The starting design is a 78-residue minibinder that lays its first two helices against a largely helical face of an HPr domain-containing protein from Coriobacteriales.

Target sequence: MVELTHTIKDTLGFHARSVMLVSNECARWKSDMVVAHGSREASADDPIALMGLEAHKGDTISVKISGPDEQDAADFVAHLLRRL

Starting binder: SSNERLSREQMLSILRKLGLFALELKDKLRKAEAGEEKYSEEEVEEARSNFISLMEKFEKFRKKHPSNFDEFIAWMNQ

Modelled complex:
Amino acid sequence: MVELTHTIKDTLGFHARSVMLVSNECARWKSDMVVAHGSREASADDPIALMGLEAHKGDTISVKISGPDEQDAADFVAHLLRRL
Amino acid sequence: SSNERLSREQMLSILRKLGLFALELKDKLRKAEAGEEKYSEEEVEEARSNFISLMEKFEKFRKKHPSNFDEFIAWMNQ
């Protein structure tokens, strides 16, 4: 299991384009991915749940990645998170 | 602590934002096909991929929450 953290820089926060980007790119991997904000968690393949995290600019999210390709997926996700 | 459930109104609010994004994607694809705007092949493919994926997610939501989805669709059609 690999865990990443990221502080949202996007002024619109975790909005529709961002959650679709995350859900689409995360679905390409065999690993399970869970995004958390505070006490709320969402599977990365669920854009509705991702928006329900209510993560805004300046908030810190975490991504827990577990599976057969977890390290490669984490390297990709770390790069993806820099766009948020 | 438990994962807190979204209320009906929160779900509808989120669905509406995603629905508007889907319309934006559809309009971009229409403009690209009609030649009204120039987009790179990458931009068009991203929009198409996002639109297809979003329709797939809406279908999954519809199966799970049909009443909420009907209300969302009614909102989109006004």

On binder helix 1, I14, L15, K17 and L18 gather around the target's I48 and M51, while F21 lies against target A16, R17 and M20. On helix 2, N50 and S53 hydrogen-bond to target N24, L54 covers target M20, K57 hydrogen-bonds to the backbone of target D45, and F61 meets target I48. In the binder's N-terminal loop, N3 and L6 reach target E41 and G52, respectively. All structures and effects on binding here are calculated, not measured.

The first candidate is L15E, which puts an acid in place of a helix 1 leucine resting on target I48. Computed binding goes down sharply, and the starting design remains the current lead. The variant has no reliable bound arrangement, probably because a carboxylate pressed against isoleucine loses water without gaining a partner.

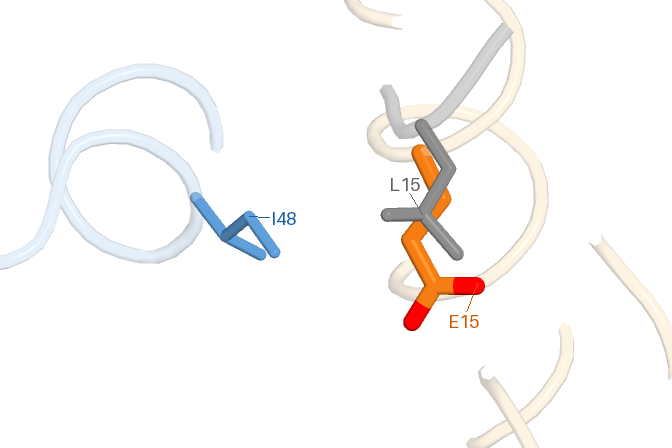
L15E beside target I48, with the old side chain in gray, the new one in orange and target residues in blue. Only one of the repeated predictions is pictured each time, with dashes for its possible hydrogen bonds; the text follows the consensus of the predictions, so the two can differ.

N50L replaces the helix 2 asparagine that hydrogen-bonds to target N24. The calculation strongly favors it, and it becomes the current lead. The leucine packs against target M20, L21 and N24. Nearby, binder E46 gains contact with target L21 and a salt bridge to target R83, and binder S49 takes over from S53 in hydrogen-bonding to target N24. Binder N3 loses its hydrogen bond to target E41. Covering the nonpolar patch, with the neighbors settling around it, seems to be worth much more than the bonds given up.

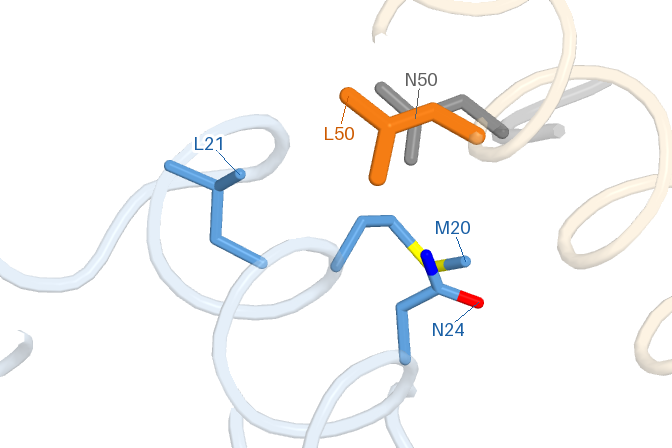
N50L with target M20, L21 and N24.

In the current lead, binder L18 on helix 1 touches target A16, M20 and M51, and L18D makes it short and charged. This candidate is expected to be a far weaker binder and is dropped. It cannot be placed on the target with confidence, likely because aspartate both underfills the space and brings charge into a hydrophobic area.

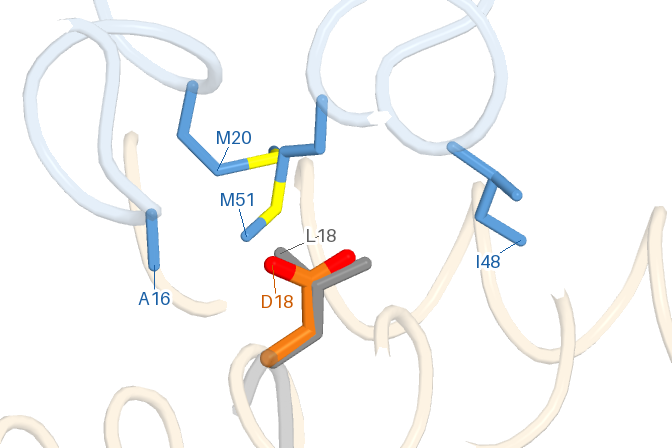
L18D laid onto the earlier design's pose, among target A16, M20, I48 and M51.

One turn along the same helix, F21Q exchanges the ring lying on target A16, R17 and M20 for a polar amide. Computed binding falls steeply, so the phenylalanine stays. No convincing complex emerges, and a flexible glutamine presumably cannot supply the ring's broad packing surface.

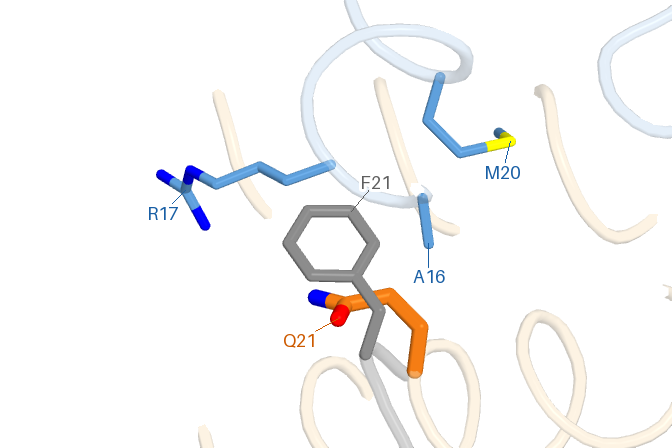
F21Q facing target A16, R17 and M20.

F21I offers those same target residues a branched hydrocarbon in place of the ring. It is heavily disfavored by the calculation and is set aside. Its placement is also uncertain, which suggests that hydrophobicity alone is insufficient and that the ring's reach or flatness matters.

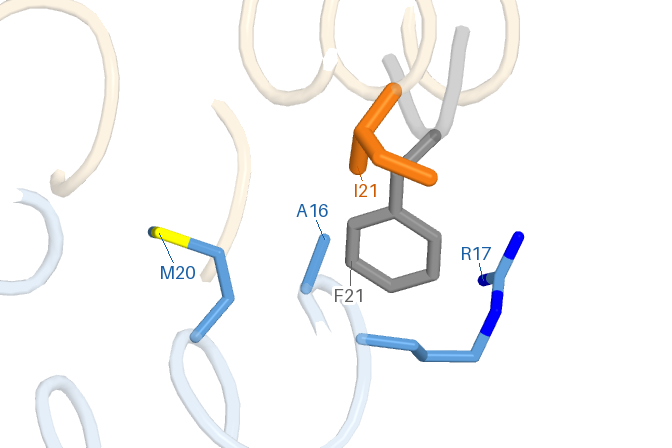
F21I next to target A16, R17 and M20.

L6Y enlarges the binder loop residue that sits on target G52. Computed binding is essentially unchanged, and the current lead keeps its leucine. The tyrosine makes no lasting contact with the target, and binder L18 loses touch with target M51. Apparently neither lost contact contributes much here.

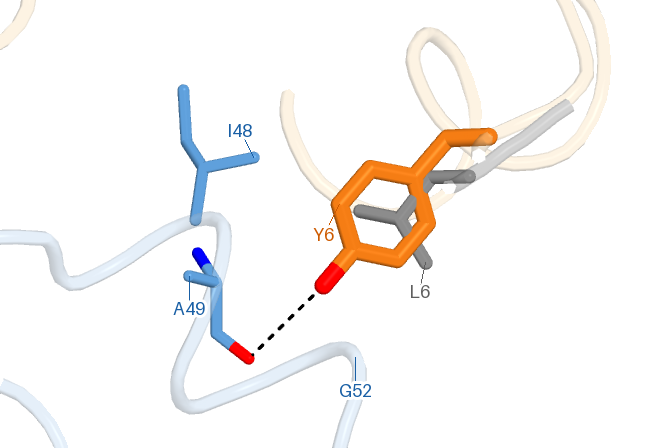
L6Y near target I48, A49 and G52.

On helix 2, L50Y puts a phenol ring where leucine meets target M20, L21 and N24. The result is expected to be a much weaker binder, so L50 is retained. There is no dependable model of this complex, but tyrosine may simply be too long and rigid for the space that leucine fills.

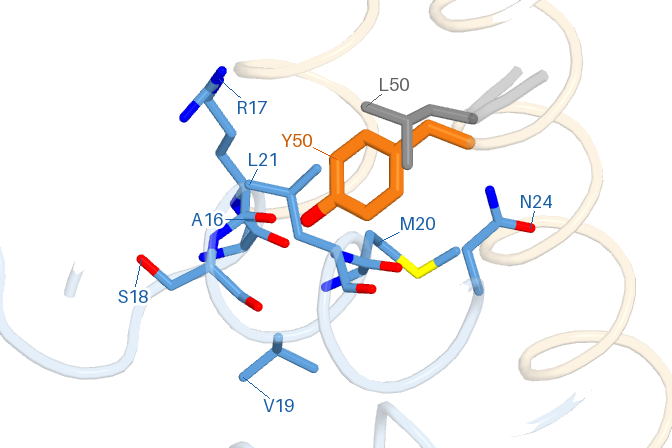
L50Y laid onto the earlier design's pose, with target residues including M20, L21 and N24.

L54R introduces a long, positive side chain at the helix 2 position covering target M20. The calculation disfavors it by a wide margin, and it goes no further. The binder finds no well-defined seat. Lost nonpolar packing and a new charge in the neighborhood of target R17 are both plausible causes.

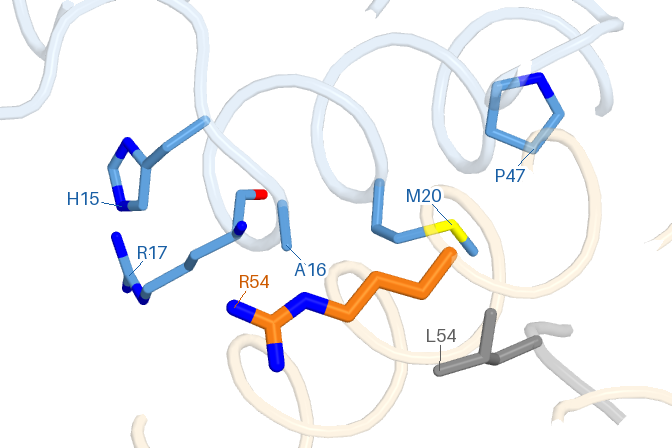
L54R overlaid on the earlier design's pose, with target H15, A16, R17, M20 and P47.

Near the binder's N-terminus, S2K changes a serine that only grazes target S39. Computed binding holds about level, and the mutation is not kept. Lysine makes the same glancing contact, as would be expected at a position that mostly faces solvent.

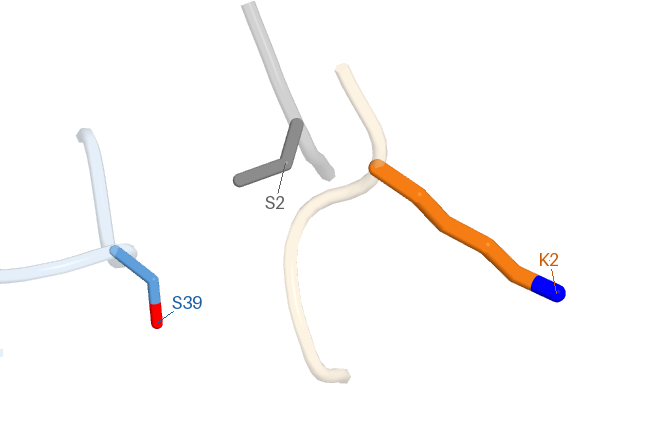
S2K beside target S39.

F21A trims the binder's ring on target A16, R17 and M20 down to a methyl group. Computed binding drops a long way, leaving the current lead in place. The variant has no trustworthy docked position. Alanine suits a helix well, so missing contact surface is a likelier explanation than a disrupted helix.

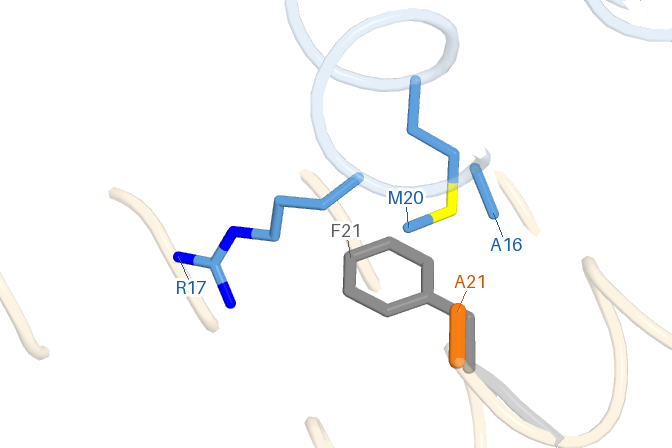
F21A with target A16, R17 and M20.

I14V removes a single carbon from a helix 1 residue packed against target I48 and M51. This candidate is strongly disfavored by the calculation and is discarded. Valine still touches both residues, while binder N3 gains contact with target R40 and binder E46 loses its salt bridge to target R83. Looser packing may shift the binder, though the contacts do not fully explain so large an effect.

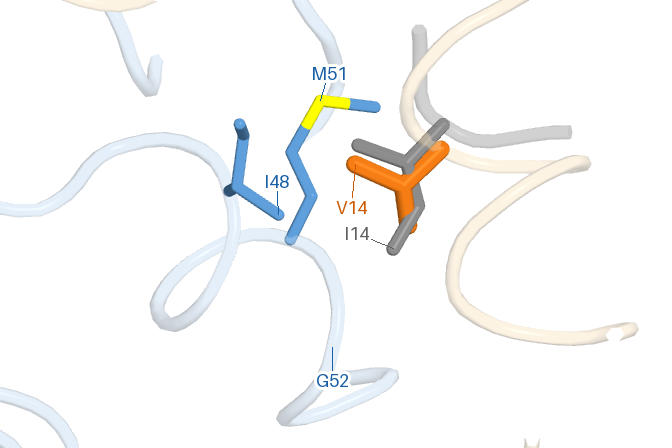
I14V against target I48, M51 and G52.

L6I swaps the loop leucine on target G52 for its isomer. The calculation has no real preference, so leucine stays. Isoleucine only brushes target I48, A49 and G52. Together with the tyrosine result, this suggests that close packing at binder position 6 is optional.

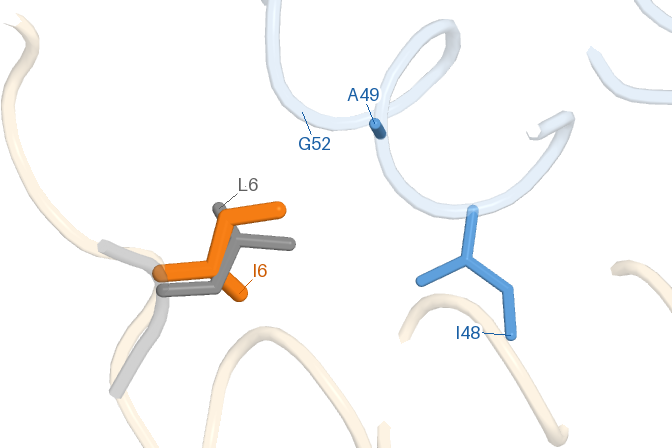
L6I alongside target I48, A49 and G52.

E46A removes a helix 2 glutamate that forms salt bridges with target R17 and R83 and leans on target L21. Computed binding goes down, and E46 is kept. Alanine has no consistent contact with the target. The glutamate probably helps in two ways, pairing its charge with the arginines and laying its carbon stem on the leucine.

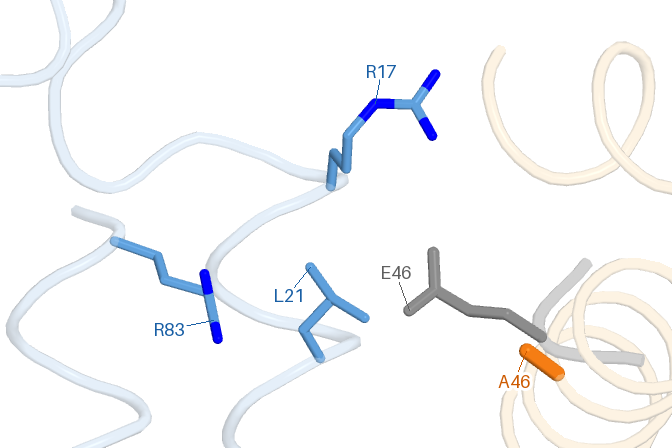
E46A with target R17, L21 and R83.

F69W enlarges an aromatic residue on binder helix 3 that has no regular contact with the target. The candidate is expected to be a stronger binder and becomes the current lead. Tryptophan does not engage the target either, so the contacts offer no explanation. An indirect effect through the binder's own packing is possible.

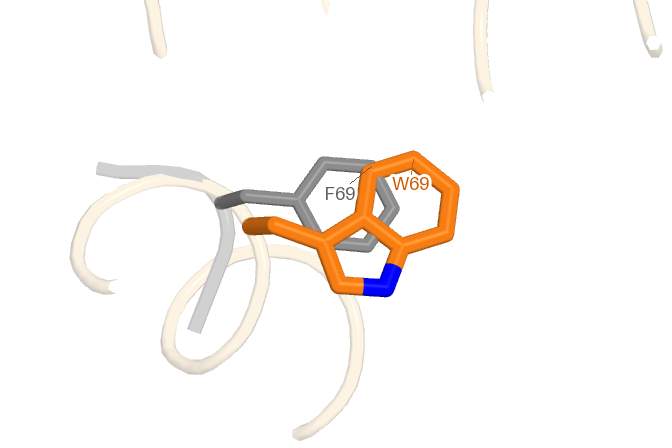
F69W, with no target residue close enough to be drawn.

E24W trades a helix 1 glutamate, salt-bridged to target R17, for a bulky indole. The calculation disfavors the trade, and the glutamate remains. Tryptophan settles on no target residue, so the likely cost is a charge pair lost with nothing to replace it.

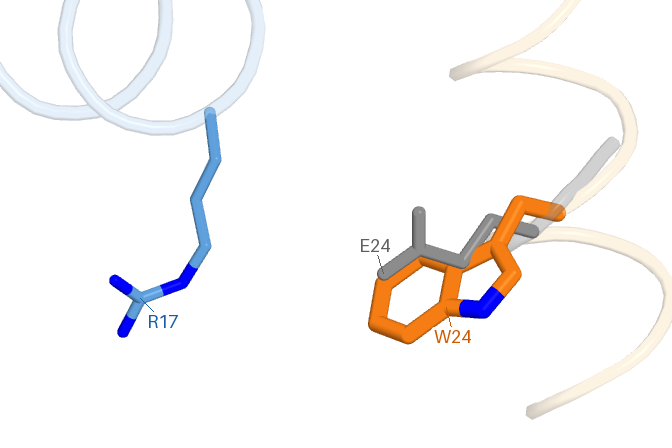
E24W near target R17.

In the binder's N-terminal loop, E4V replaces a glutamate that is salt-bridged to target R40. Computed binding goes up, making this the current lead. Valine packs against target G52. Its neighbor N3 now rests on target R40, hydrogen-bonds to the backbone of target S39, and forms a backbone-to-backbone hydrogen bond with target E41. A compact nonpolar group can approach glycine closely, which may seat the loop better along the target's strand.

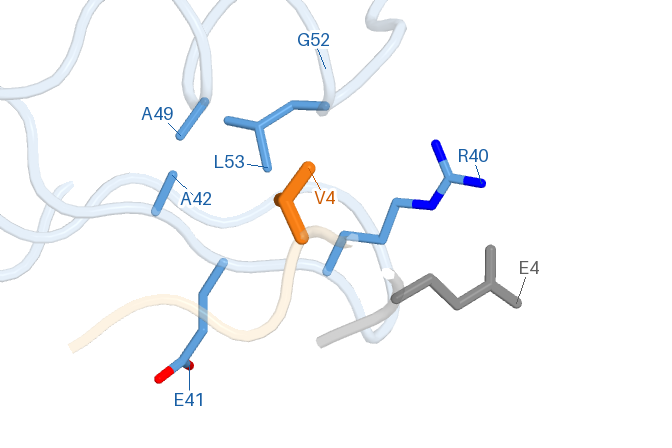
E4V with the old binder laid onto the new pose, among target residues including R40, E41 and G52.

F21R puts arginine in place of the binder's ring on target A16, R17 and M20. A far weaker binder is expected, and the mutation is rejected. The arginine still touches target R17, bringing like charges together, but no longer packs against A16 or M20. Binder N3, L6 and E46 also lose their packing on target R40, I48 and L21, respectively. Repulsion probably adds to the loss of the ring, which every substitution at this position shares.

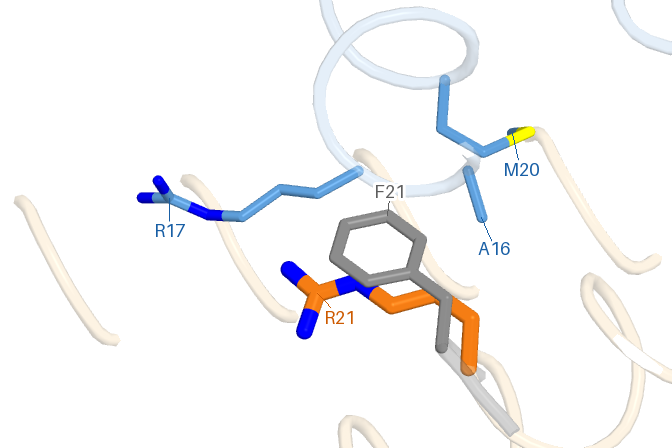
F21R facing target A16, R17 and M20.

F61Y adds a hydroxyl to the helix 2 ring that meets target I48. Computed binding scarcely moves, and the current lead keeps phenylalanine. Tyrosine preserves the contact, suggesting that the ring does the work and the hydroxyl is merely tolerated.

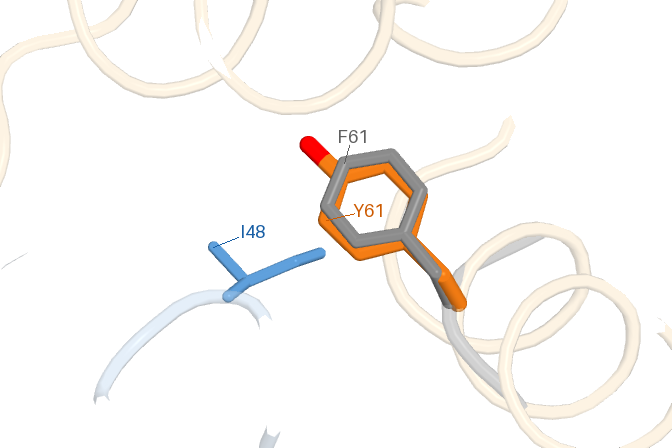
F61Y beside target I48.

The best design overall is E4V/N50L/F69W. It has a confidently predicted interface and is expected to be a much stronger binder than the starting design.

Final binder: SSNVRLSREQMLSILRKLGLFALELKDKLRKAEAGEEKYSEEEVEEARSLFISLMEKFEKFRKKHPSNWDEFIAWMNQ

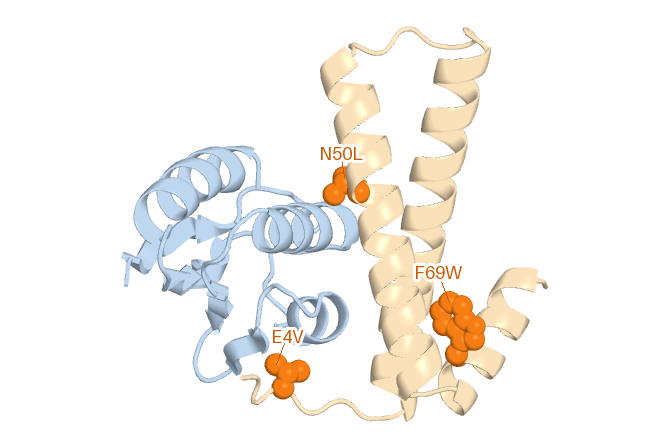
The whole final complex, with the target in pale blue, the binder in pale orange and the side chains that differ from the start as orange spheres.

Against this target, the predictions chiefly favor well-fitted nonpolar side chains over two neighboring patches. Around target I48 and M51, they favor isoleucine at binder position 14, leucine at 15 and an aromatic ring at 61, where phenylalanine and tyrosine serve about equally. Around target A16, M20 and L21, they favor leucines at binder positions 18, 50 and 54 and phenylalanine at 21, which outperforms glutamine, isoleucine, alanine and arginine by a wide margin.

At the edges, the calculation prefers glutamates at binder positions 24 and 46, within reach of target R17 and R83. The final model also has binder S49 hydrogen-bonding to target N24 and R28, and binder K57 to the backbone of target D45. In the binder's loop, valine is favored over glutamate at position 4, with N3 bonding to the target backbone, while positions 2 and 6 tolerate the changes tried. Tryptophan is favored at binder position 69 for reasons the interface does not reveal.

The changes to avoid, going by these predictions, are charges at binder positions 15, 18, 21 and 54, any loss of the ring at 21, a shorter side chain at 14, a bulky ring or polar amide at 50, and removal of the acids at 24 and 46.